Client: The target is an LtfC/p132/Gp6 beta-sandwich domain-containing protein from Nocardia, possibly just one domain of it, and the binder is an antibody Fv. How does the starting design sit?

Target: MSDDIGNGPRYRAIILSAAAGFVHHIKPRTTPFPEGLEARIELWDSTLTTLLDTWDATSISTGLVAWGIVPATTNTIPENSRYRMYLTYPTAPALPYLWAHGQVVRQQ

Starting design: VH: EVKLQESGGGLVQPGGSMKLSCVASGFDFEYQAMSWVRQSPEKGLEWVAEIEKASKGYATHYAESVKGKFIISRDDSKSRLYLQMNSLRAEDTGIYYCVLFIRTVDGEFYWGQGTSVTVSS VL: DIQLTQSPAFMAASPGEKVTITCSVSSSIRRSYLHWYQQKSETSPKPWIYGASNLASGVPVRFSGSGSGTSYSLTISSMEAEDAATYYCQQSYRSPYTFGGGTKLEIK

Predicted starting complex, target first:
Amino acid sequence: MSDDIGNGPRYRAIILSAAAGFVHHIKPRTTPFPEGLEARIELWDSTLTTLLDTWDATSISTGLVAWGIVPATTNTIPENSRYRMYLTYPTAPALPYLWAHGQVVRQQ
Amino acid sequence: EVKLQESGGGLVQPGGSMKLSCVASGFDFEYQAMSWVRQSPEKGLEWVAEIEKASKGYATHYAESVKGKFIISRDDSKSRLYLQMNSLRAEDTGIYYCVLFIRTVDGEFYWGQGTSVTVSS
Amino acid sequence: DIQLTQSPAFMAASPGEKVTITCSVSSSIRRSYLHWYQQKSETSPKPWIYGASNLASGVPVRFSGSGSGTSYSLTISSMEAEDAATYYCQQSYRSPYTFGGGTKLEIK
């Protein structure tokens, strides 16, 4: 039984294909995202030891964080890579929050 | 532990050439962009050049002040970064640092100790 | 190229005095890409504040950073003699990753 406290990160796969790149957005649960929020996805190898790439959010607003990553970039990420999606809140010090994580799965 | 060690600096006459080297360890060199930063008393810190990782095609970027004179390169098999400096002038005098920025949520910068370059008659 | 303008270029402060150093950025950047370095004579620059507001390891809590967009600041709540140094801001938002001109801070 889990004794989770607060809003735990989601475990979800990122699905990639050679033709489409990566288009995704997230919305706040209850409180709008604060001004000054930063967001990025770290792409790691399957053992979480080698950072392969970092994808910055392409737009950030109080109601939406979005990525639009072109195929030339997404095609460099192998199947079974791992990702960690962080939202960094603009507090002092800044507070990184793991929003989601999982593995990268490729579909043809 | 990330370690960066520069070498190859020294005294050179105006118009001369020099090649700097940086040996890197403690991280996966081939997955990181690498940079040279220089410092002089008159200009302070100046980003000189950057070379991207293999997956980004080793793309290079140069400060306007060194474009056409300096060539950044890397050898991933040896974990080495290079800066070929040509047509050197007095204004190129300074301390040259090898710099790594790891692009994680924590955003970490690592600097070597620097190698001194003096362009003087 | 993104230009960073620091103000003041030079200042002195008495022990216990509050110090504020500013960094103006020529175009808006995301705050996670604004960094501060401390440099003392005869040494390489040390990472001091990263992502606008996060203290690097070993940095005293009297230091803080804030800002977003085009305006950022480094603040020392109570000046100490060891804080005398040159401080640089730097952006890593777009290549070339440019620096501010520096602020030389002396103790009175």
């Amino acid at each position: 039984m889990s004794d989770d406290i607060g809003n735990g990160p989601r475990y979800r796969a990122i699905i990639l294909s050679a033709a489409a790149g990566f288009v995704h957005h997230i919305k706040p649960r209850t409180t709008p995202f604060p001004e000054g929020l930063e967001a990025r996805i770290e792409l790691w190898d399957s053992t979480l030891t080698t950072l392969l790439d970092t994808w910055d959010a392409t737009s950030i607003s109080t109601g939406l964080v979005a990525w639009g990553i072109v195929p030339a970039t997404t095609n460099t990420i192998p199947e079974n890579s791992r990702y960690r999606m962080y939202l960094t809140y603009p507090t002092a010090p800044a507070l990184p929050y793991l929003w989601a994580h999982g593995q990268v799965v490729r579909q043809q | 532990e990330v370690k960066l060690q520069e070498s190859g600096g020294g005294l050179v006459q105006p118009g001369g050439s020099m090649k700097l080297s940086c040996v890197a360890s403690g991280f996966d060199f081939e997955y990181q962009a690498m940079s040279w930063v220089r410092q002089s008393p008159e200009k302070g810190l100046e980003w000189v050049a950057e070379i991207e990782k293999a997956s980004k095609g080793y793309a290079t970027h140069y400060a306007e002040s060194v474009k056409g004179k300096f060539i950044i390169s890397r050898d991933d098999s040896k974990s080495r970064l290079y800066l070929q400096m040509n047509s050197l002038r007095a204004e190129d005098t300074g301390i040259y640092y090898c710099v790594l920025f790891i692009r994680t949520v924590d955003g970490e910068f690592y600097w070597g100790q620097g190698t001194s370059v003096t362009v003087s008659s | 190229d993104i230009q960073l303008t620091q103000s003041p270029a030079f200042m002195a402060a008495s022990p216990g005095e509050k110090v504020t150093i500013t960094c103006s950025v020529s175009s808006s950047i995301r705050r996670s890409y604004l960094h501060w370095y401390q440099q003392k004579s005869e040494t390489s620059p040390k990472p001091w504040i990263y992502g606008a507001s996060n203290l690097a390891s070993g940095v005293p809590v009297r230091f803080s950073g804030s800002g977003s967009g085009t305006s950022y600041s480094l603040t020392i709540s109570s000046m100490e003699a060891e804080d005398a140094a040159t401080y640089y801001c730097q952006q890593s938002y777009r290549s070339p990753y440019t620096f501010g001109g520096g602020t030389k801070l002396e103790i009175k």

Consultant: Every structure and every effect on binding here is a computed prediction, not a measurement. Binder residues carry HC or LC, for heavy or light chain, and are numbered sequentially along each chain; unlabelled residues are the target's.

HC CDR3 lies along the target's strands, hydrogen-bonding through its backbone to R40, E42 and T54, while HC R103 pairs with D56. HC D28 and HC Y31 meet the loop around T50, and HC K53 and HC K56 form salt bridges with D53. The light chain reaches E38, R40, D56 and the loop from P90 to A94. This design is our first reference.

Client: What happens with HC T104A and LC R31K?

Consultant: That variant ranks worse. In the reference, HC T104 bonds to R40 through its backbone and rests against E42, while LC R31 lies against G36 and P90. The variant has no reliable pose, so neither replacement can be singled out.

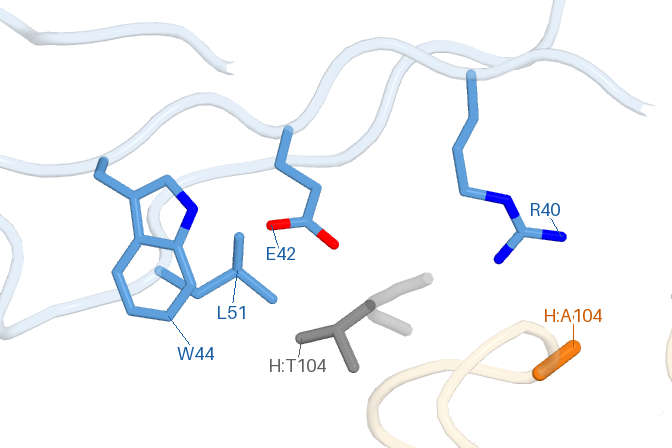
HC T104A laid onto the earlier pose near R40 and E42, with the old side chain gray, the new one orange and target residues blue. Throughout, dashed lines are the polar contacts of just the one model drawn; the discussion ignores those that don't recur across predictions.

Client: And HC T104S/D106F?

Consultant: The calculation favors it, and it becomes the reference. HC S104 keeps the backbone bond to R40 but leaves E42. HC D106 had no consistent partner, whereas phenylalanine grazes Y86. Elsewhere, HC Q32 and HC I102 engage L51, and LC R30 loses its salt bridge to E38. An aromatic ring may suit this partly nonpolar surface better than a charge, though the serine could also contribute.

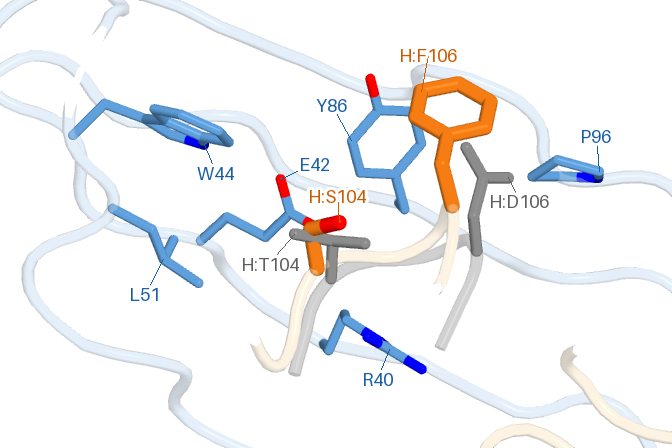
HC T104S/D106F with R40, E42, Y86 and P96.

Client: How does HC S55N/R103P fare?

Consultant: Predicted binding is weaker. HC N55 touches T76 as the serine did. Proline at HC 103 retains backbone bonds to R40 and T54 but cannot form arginine's salt bridge with D56. That loss is a plausible cause, although contacts with L51 and P93 also disappear.

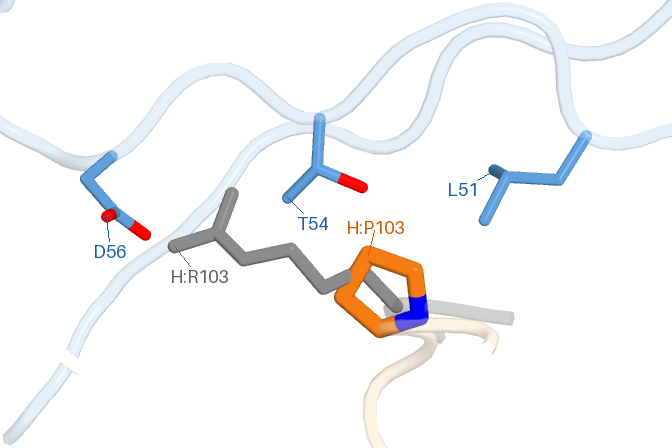
HC R103P beside L51, T54 and D56.

Client: What about LC R31D?

Consultant: It ranks far worse. In the reference, LC R31 lies against E38 and bonds to it through the backbone. With aspartate, the complex cannot be placed with confidence. Putting a short, negative side chain beside E38 probably causes repulsion and sacrifices arginine's reach.

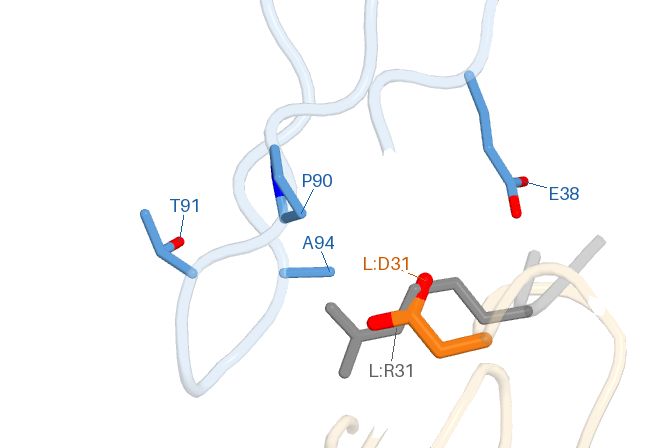
LC R31D near E38, P90 and T91.

Client: What comes of HC Y31F/K53A with LC R31T/S53N?

Consultant: The calculation strongly disfavors it. The original residues span the interface: HC Y31 against T50 and L52, HC K53 bonded to L52 and D53, LC R31 at E38, and LC S53 at P93 and A94. No dependable pose emerges, and the effects cannot be separated.

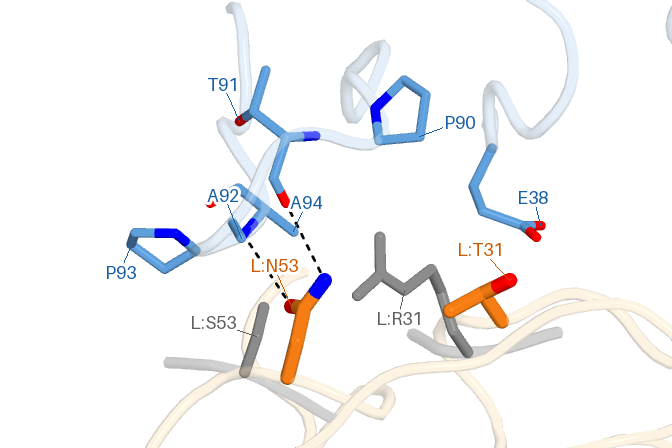
LC R31T/S53N with E38 and the loop from P90 to A94.

Client: And HC I102Y/S104A/G107T with LC Y33T?

Consultant: This variant is predicted to bind more tightly and takes over as the reference. HC Y102 covers L51 as isoleucine did, and HC A104 preserves the backbone bond to R40, so a hydroxyl seems unnecessary there. HC T107 adds a hydrogen bond to R40 that glycine lacked. LC T33 gives up tyrosine's contacts with R40 and D56, while HC R103 settles against T54 and loses its backbone bond to R40. The threonine's new bond may help, but the credit belongs to the group.

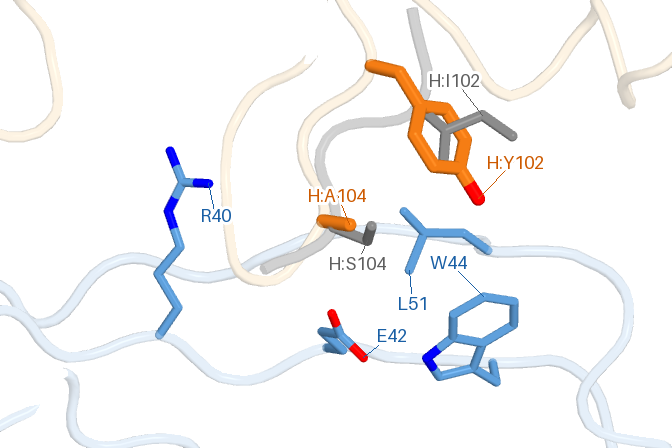
HC I102Y/S104A with R40, E42, W44 and L51.

Client: How does HC F106Q with LC S53G compare?

Consultant: It ranks worse. HC F106 by now nestles against T88, A94 and P96, and LC S53 skims T91 and A94. Neither new residue holds a contact, and LC N54 slips off P93. Losing the ring from that largely nonpolar patch is the likelier explanation.

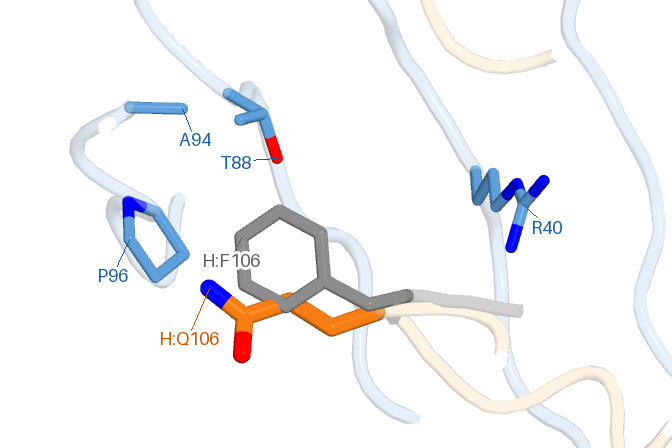
HC F106Q near T88, A94 and P96.

Client: What does HC Y31V/R103E do?

Consultant: Predicted binding is much weaker. Valine removes the ring lying against T50 and L52, and glutamate puts a negative charge where arginine paired with D56. Repulsion from D56 could outweigh any attraction to nearby R40, but the pose is too uncertain to show it.

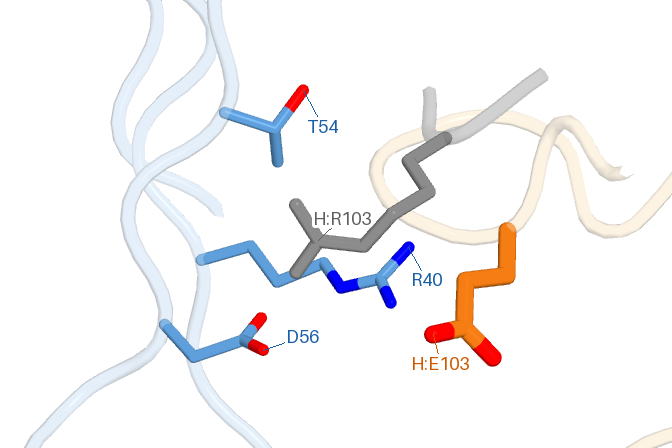
HC R103E laid onto the earlier pose near R40, T54 and D56.

Client: And HC K56R with LC S53V?

Consultant: It ranks better, so both replacements carry forward. HC K56 no longer had a stable partner; arginine restores the salt bridge with D53 and bonds to the T54 backbone. LC V53 sits against A92 and P93, a natural setting for a small hydrophobic group. LC R31 also gains bonds to the backbone of P90 and T91, although HC R103 loses some contact with T54. Either replacement could account for the gain.

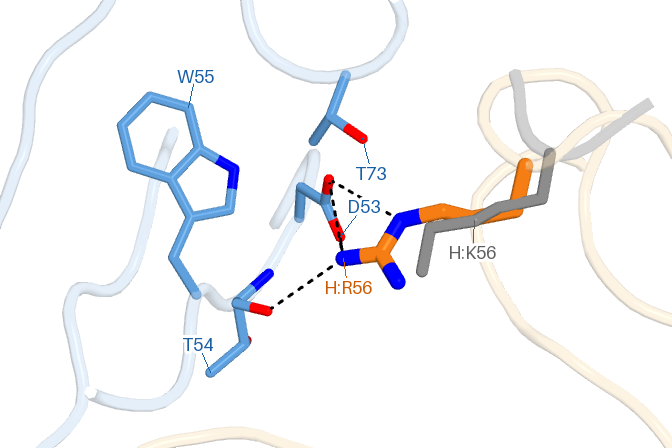
HC K56R with D53, T54 and W55.

Client: What is the prediction for HC Q32T/V105M?

Consultant: The pair is disfavored. HC T32 loses glutamine's faint contact with L51. HC M105 keeps valine's backbone bond to E42 and its contact with Y86, and also reaches P96. These small differences do not explain the result.

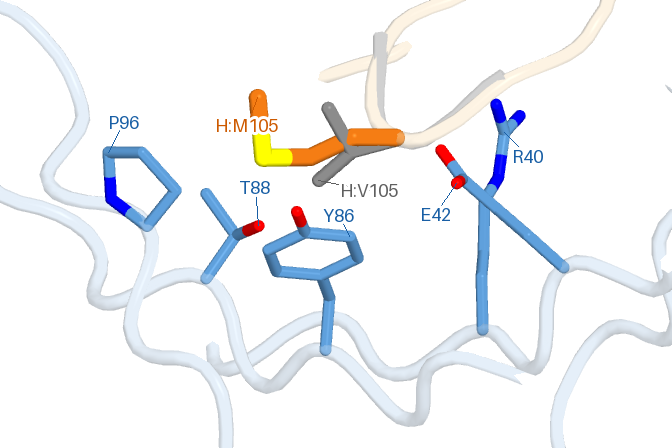
HC V105M with E42, Y86 and P96.

Client: And for HC R56H/V105T?

Consultant: It is predicted to bind more weakly. Histidine only brushes D53 and T73, giving up arginine's salt bridge and its bond to T54. HC T105 retains valine's contacts, adds a hydrogen bond to E42 and reaches P96. The lost charge pair may outweigh those gains, or a polar group may fit poorly beside Y86.

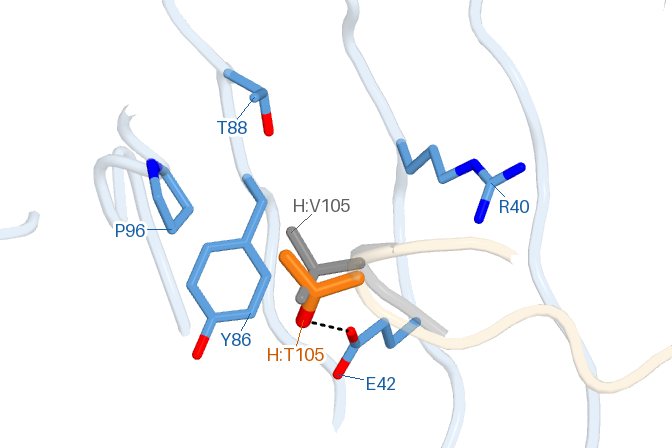
HC V105T with E42, Y86 and P96.

Client: How about HC Q32Y with LC V53M?

Consultant: That one ranks far worse. HC Y32 just skims L51, like the glutamine. LC M53 moves from valine's place at A92 and P93 to P90, and LC R31 loses its hold on P90 and T91. The longer methionine may crowd out that arginine, though the tyrosine could share responsibility.

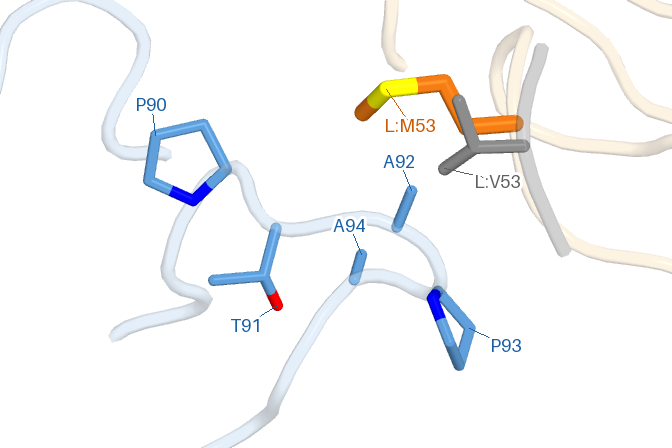
LC V53M beside the loop from P90 to A94.

Client: What happens with HC F101E?

Consultant: Predicted binding is stronger, and this is the new reference. Neither phenylalanine nor glutamate makes lasting contact with the target, so the contacts offer no explanation. An indirect effect on the shape of HC CDR3 is possible.

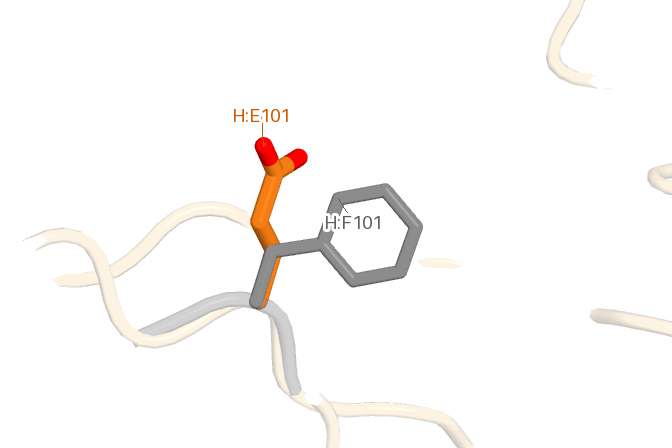
HC F101E, with no target residue close enough to be drawn.

Client: And HC K53S/F106H?

Consultant: The variant is strongly disfavored. Serine lacks the charge and length with which HC K53 reached D53 and the L52 backbone. Histidine is more polar than the phenylalanine resting on T88, A94 and P96. Both could hurt, but there is no trustworthy pose to inspect.

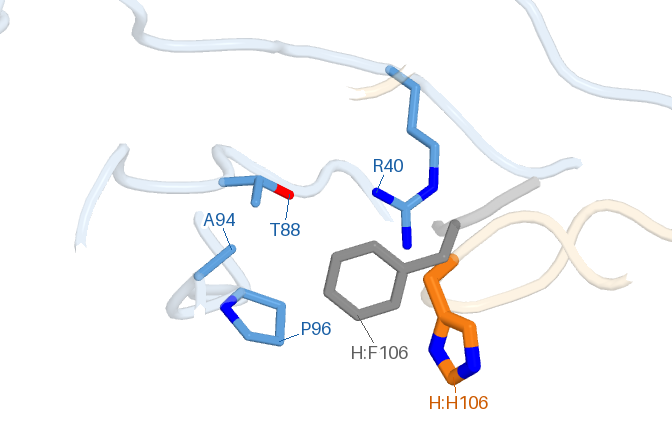
HC F106H near T88, A94 and P96.

Client: What about HC F106R with LC S32R?

Consultant: It is predicted to bind much more weakly. HC R106 abandons the phenylalanine's patch and merely grazes R40. LC R32 trades serine's hydrogen bond to E38 for salt bridges with E38 and D56, but also presses against R40. The vacated patch and the crowding of positive charges probably cost more than the bridges return.

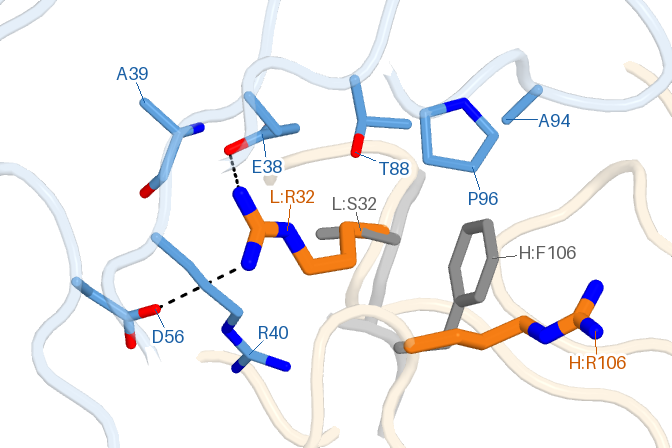
HC F106R and LC S32R with E38, R40, D56, T88 and P96.

Client: Which design is best overall?

Consultant: The reference established by HC F101E. It carries HC K56R/F101E/I102Y/T104A/D106F/G107T and LC Y33T/S53V, ranks far better than the start, and has a confidently predicted interface.

Final design: VH: EVKLQESGGGLVQPGGSMKLSCVASGFDFEYQAMSWVRQSPEKGLEWVAEIEKASRGYATHYAESVKGKFIISRDDSKSRLYLQMNSLRAEDTGIYYCVLEYRAVFTEFYWGQGTSVTVSS VL: DIQLTQSPAFMAASPGEKVTITCSVSSSIRRSTLHWYQQKSETSPKPWIYGAVNLASGVPVRFSGSGSGTSYSLTISSMEAEDAATYYCQQSYRSPYTFGGGTKLEIK

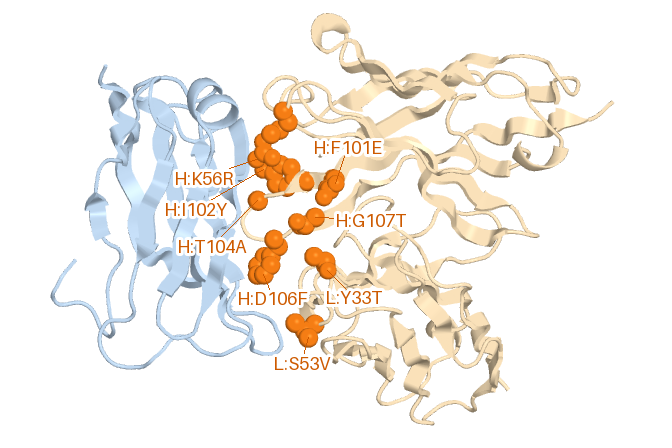
The whole final complex, with the target pale blue, the binder pale orange and side chains that differ from the start as orange spheres.

Client: So what does this target want from a binder?

Consultant: The predictions favor long, positive side chains facing its acidic residues: HC K53 and HC R56 at D53, HC R103 at D56, and LC R30 at E38. They also favor arginine at LC 31, which reaches the backbone of P90 and T91.

HC CDR3 holds the strands through backbone bonds, with a small residue at HC 104, valine at HC 105 against Y86, and threonine at HC 107 bonding to R40. The nonpolar patches take aromatic rings: HC Y31 at T50 and L52, HC Y102 at L51, and HC F106 at T88, A94 and P96. Compact LC V53 suits A92 and P93.

The calculation disfavors aspartate at LC 31 and, less certainly because they came paired with other replacements, glutamate at HC 103, polar or charged residues at HC 106, a longer side chain at LC 53, and more positive charge beside R40.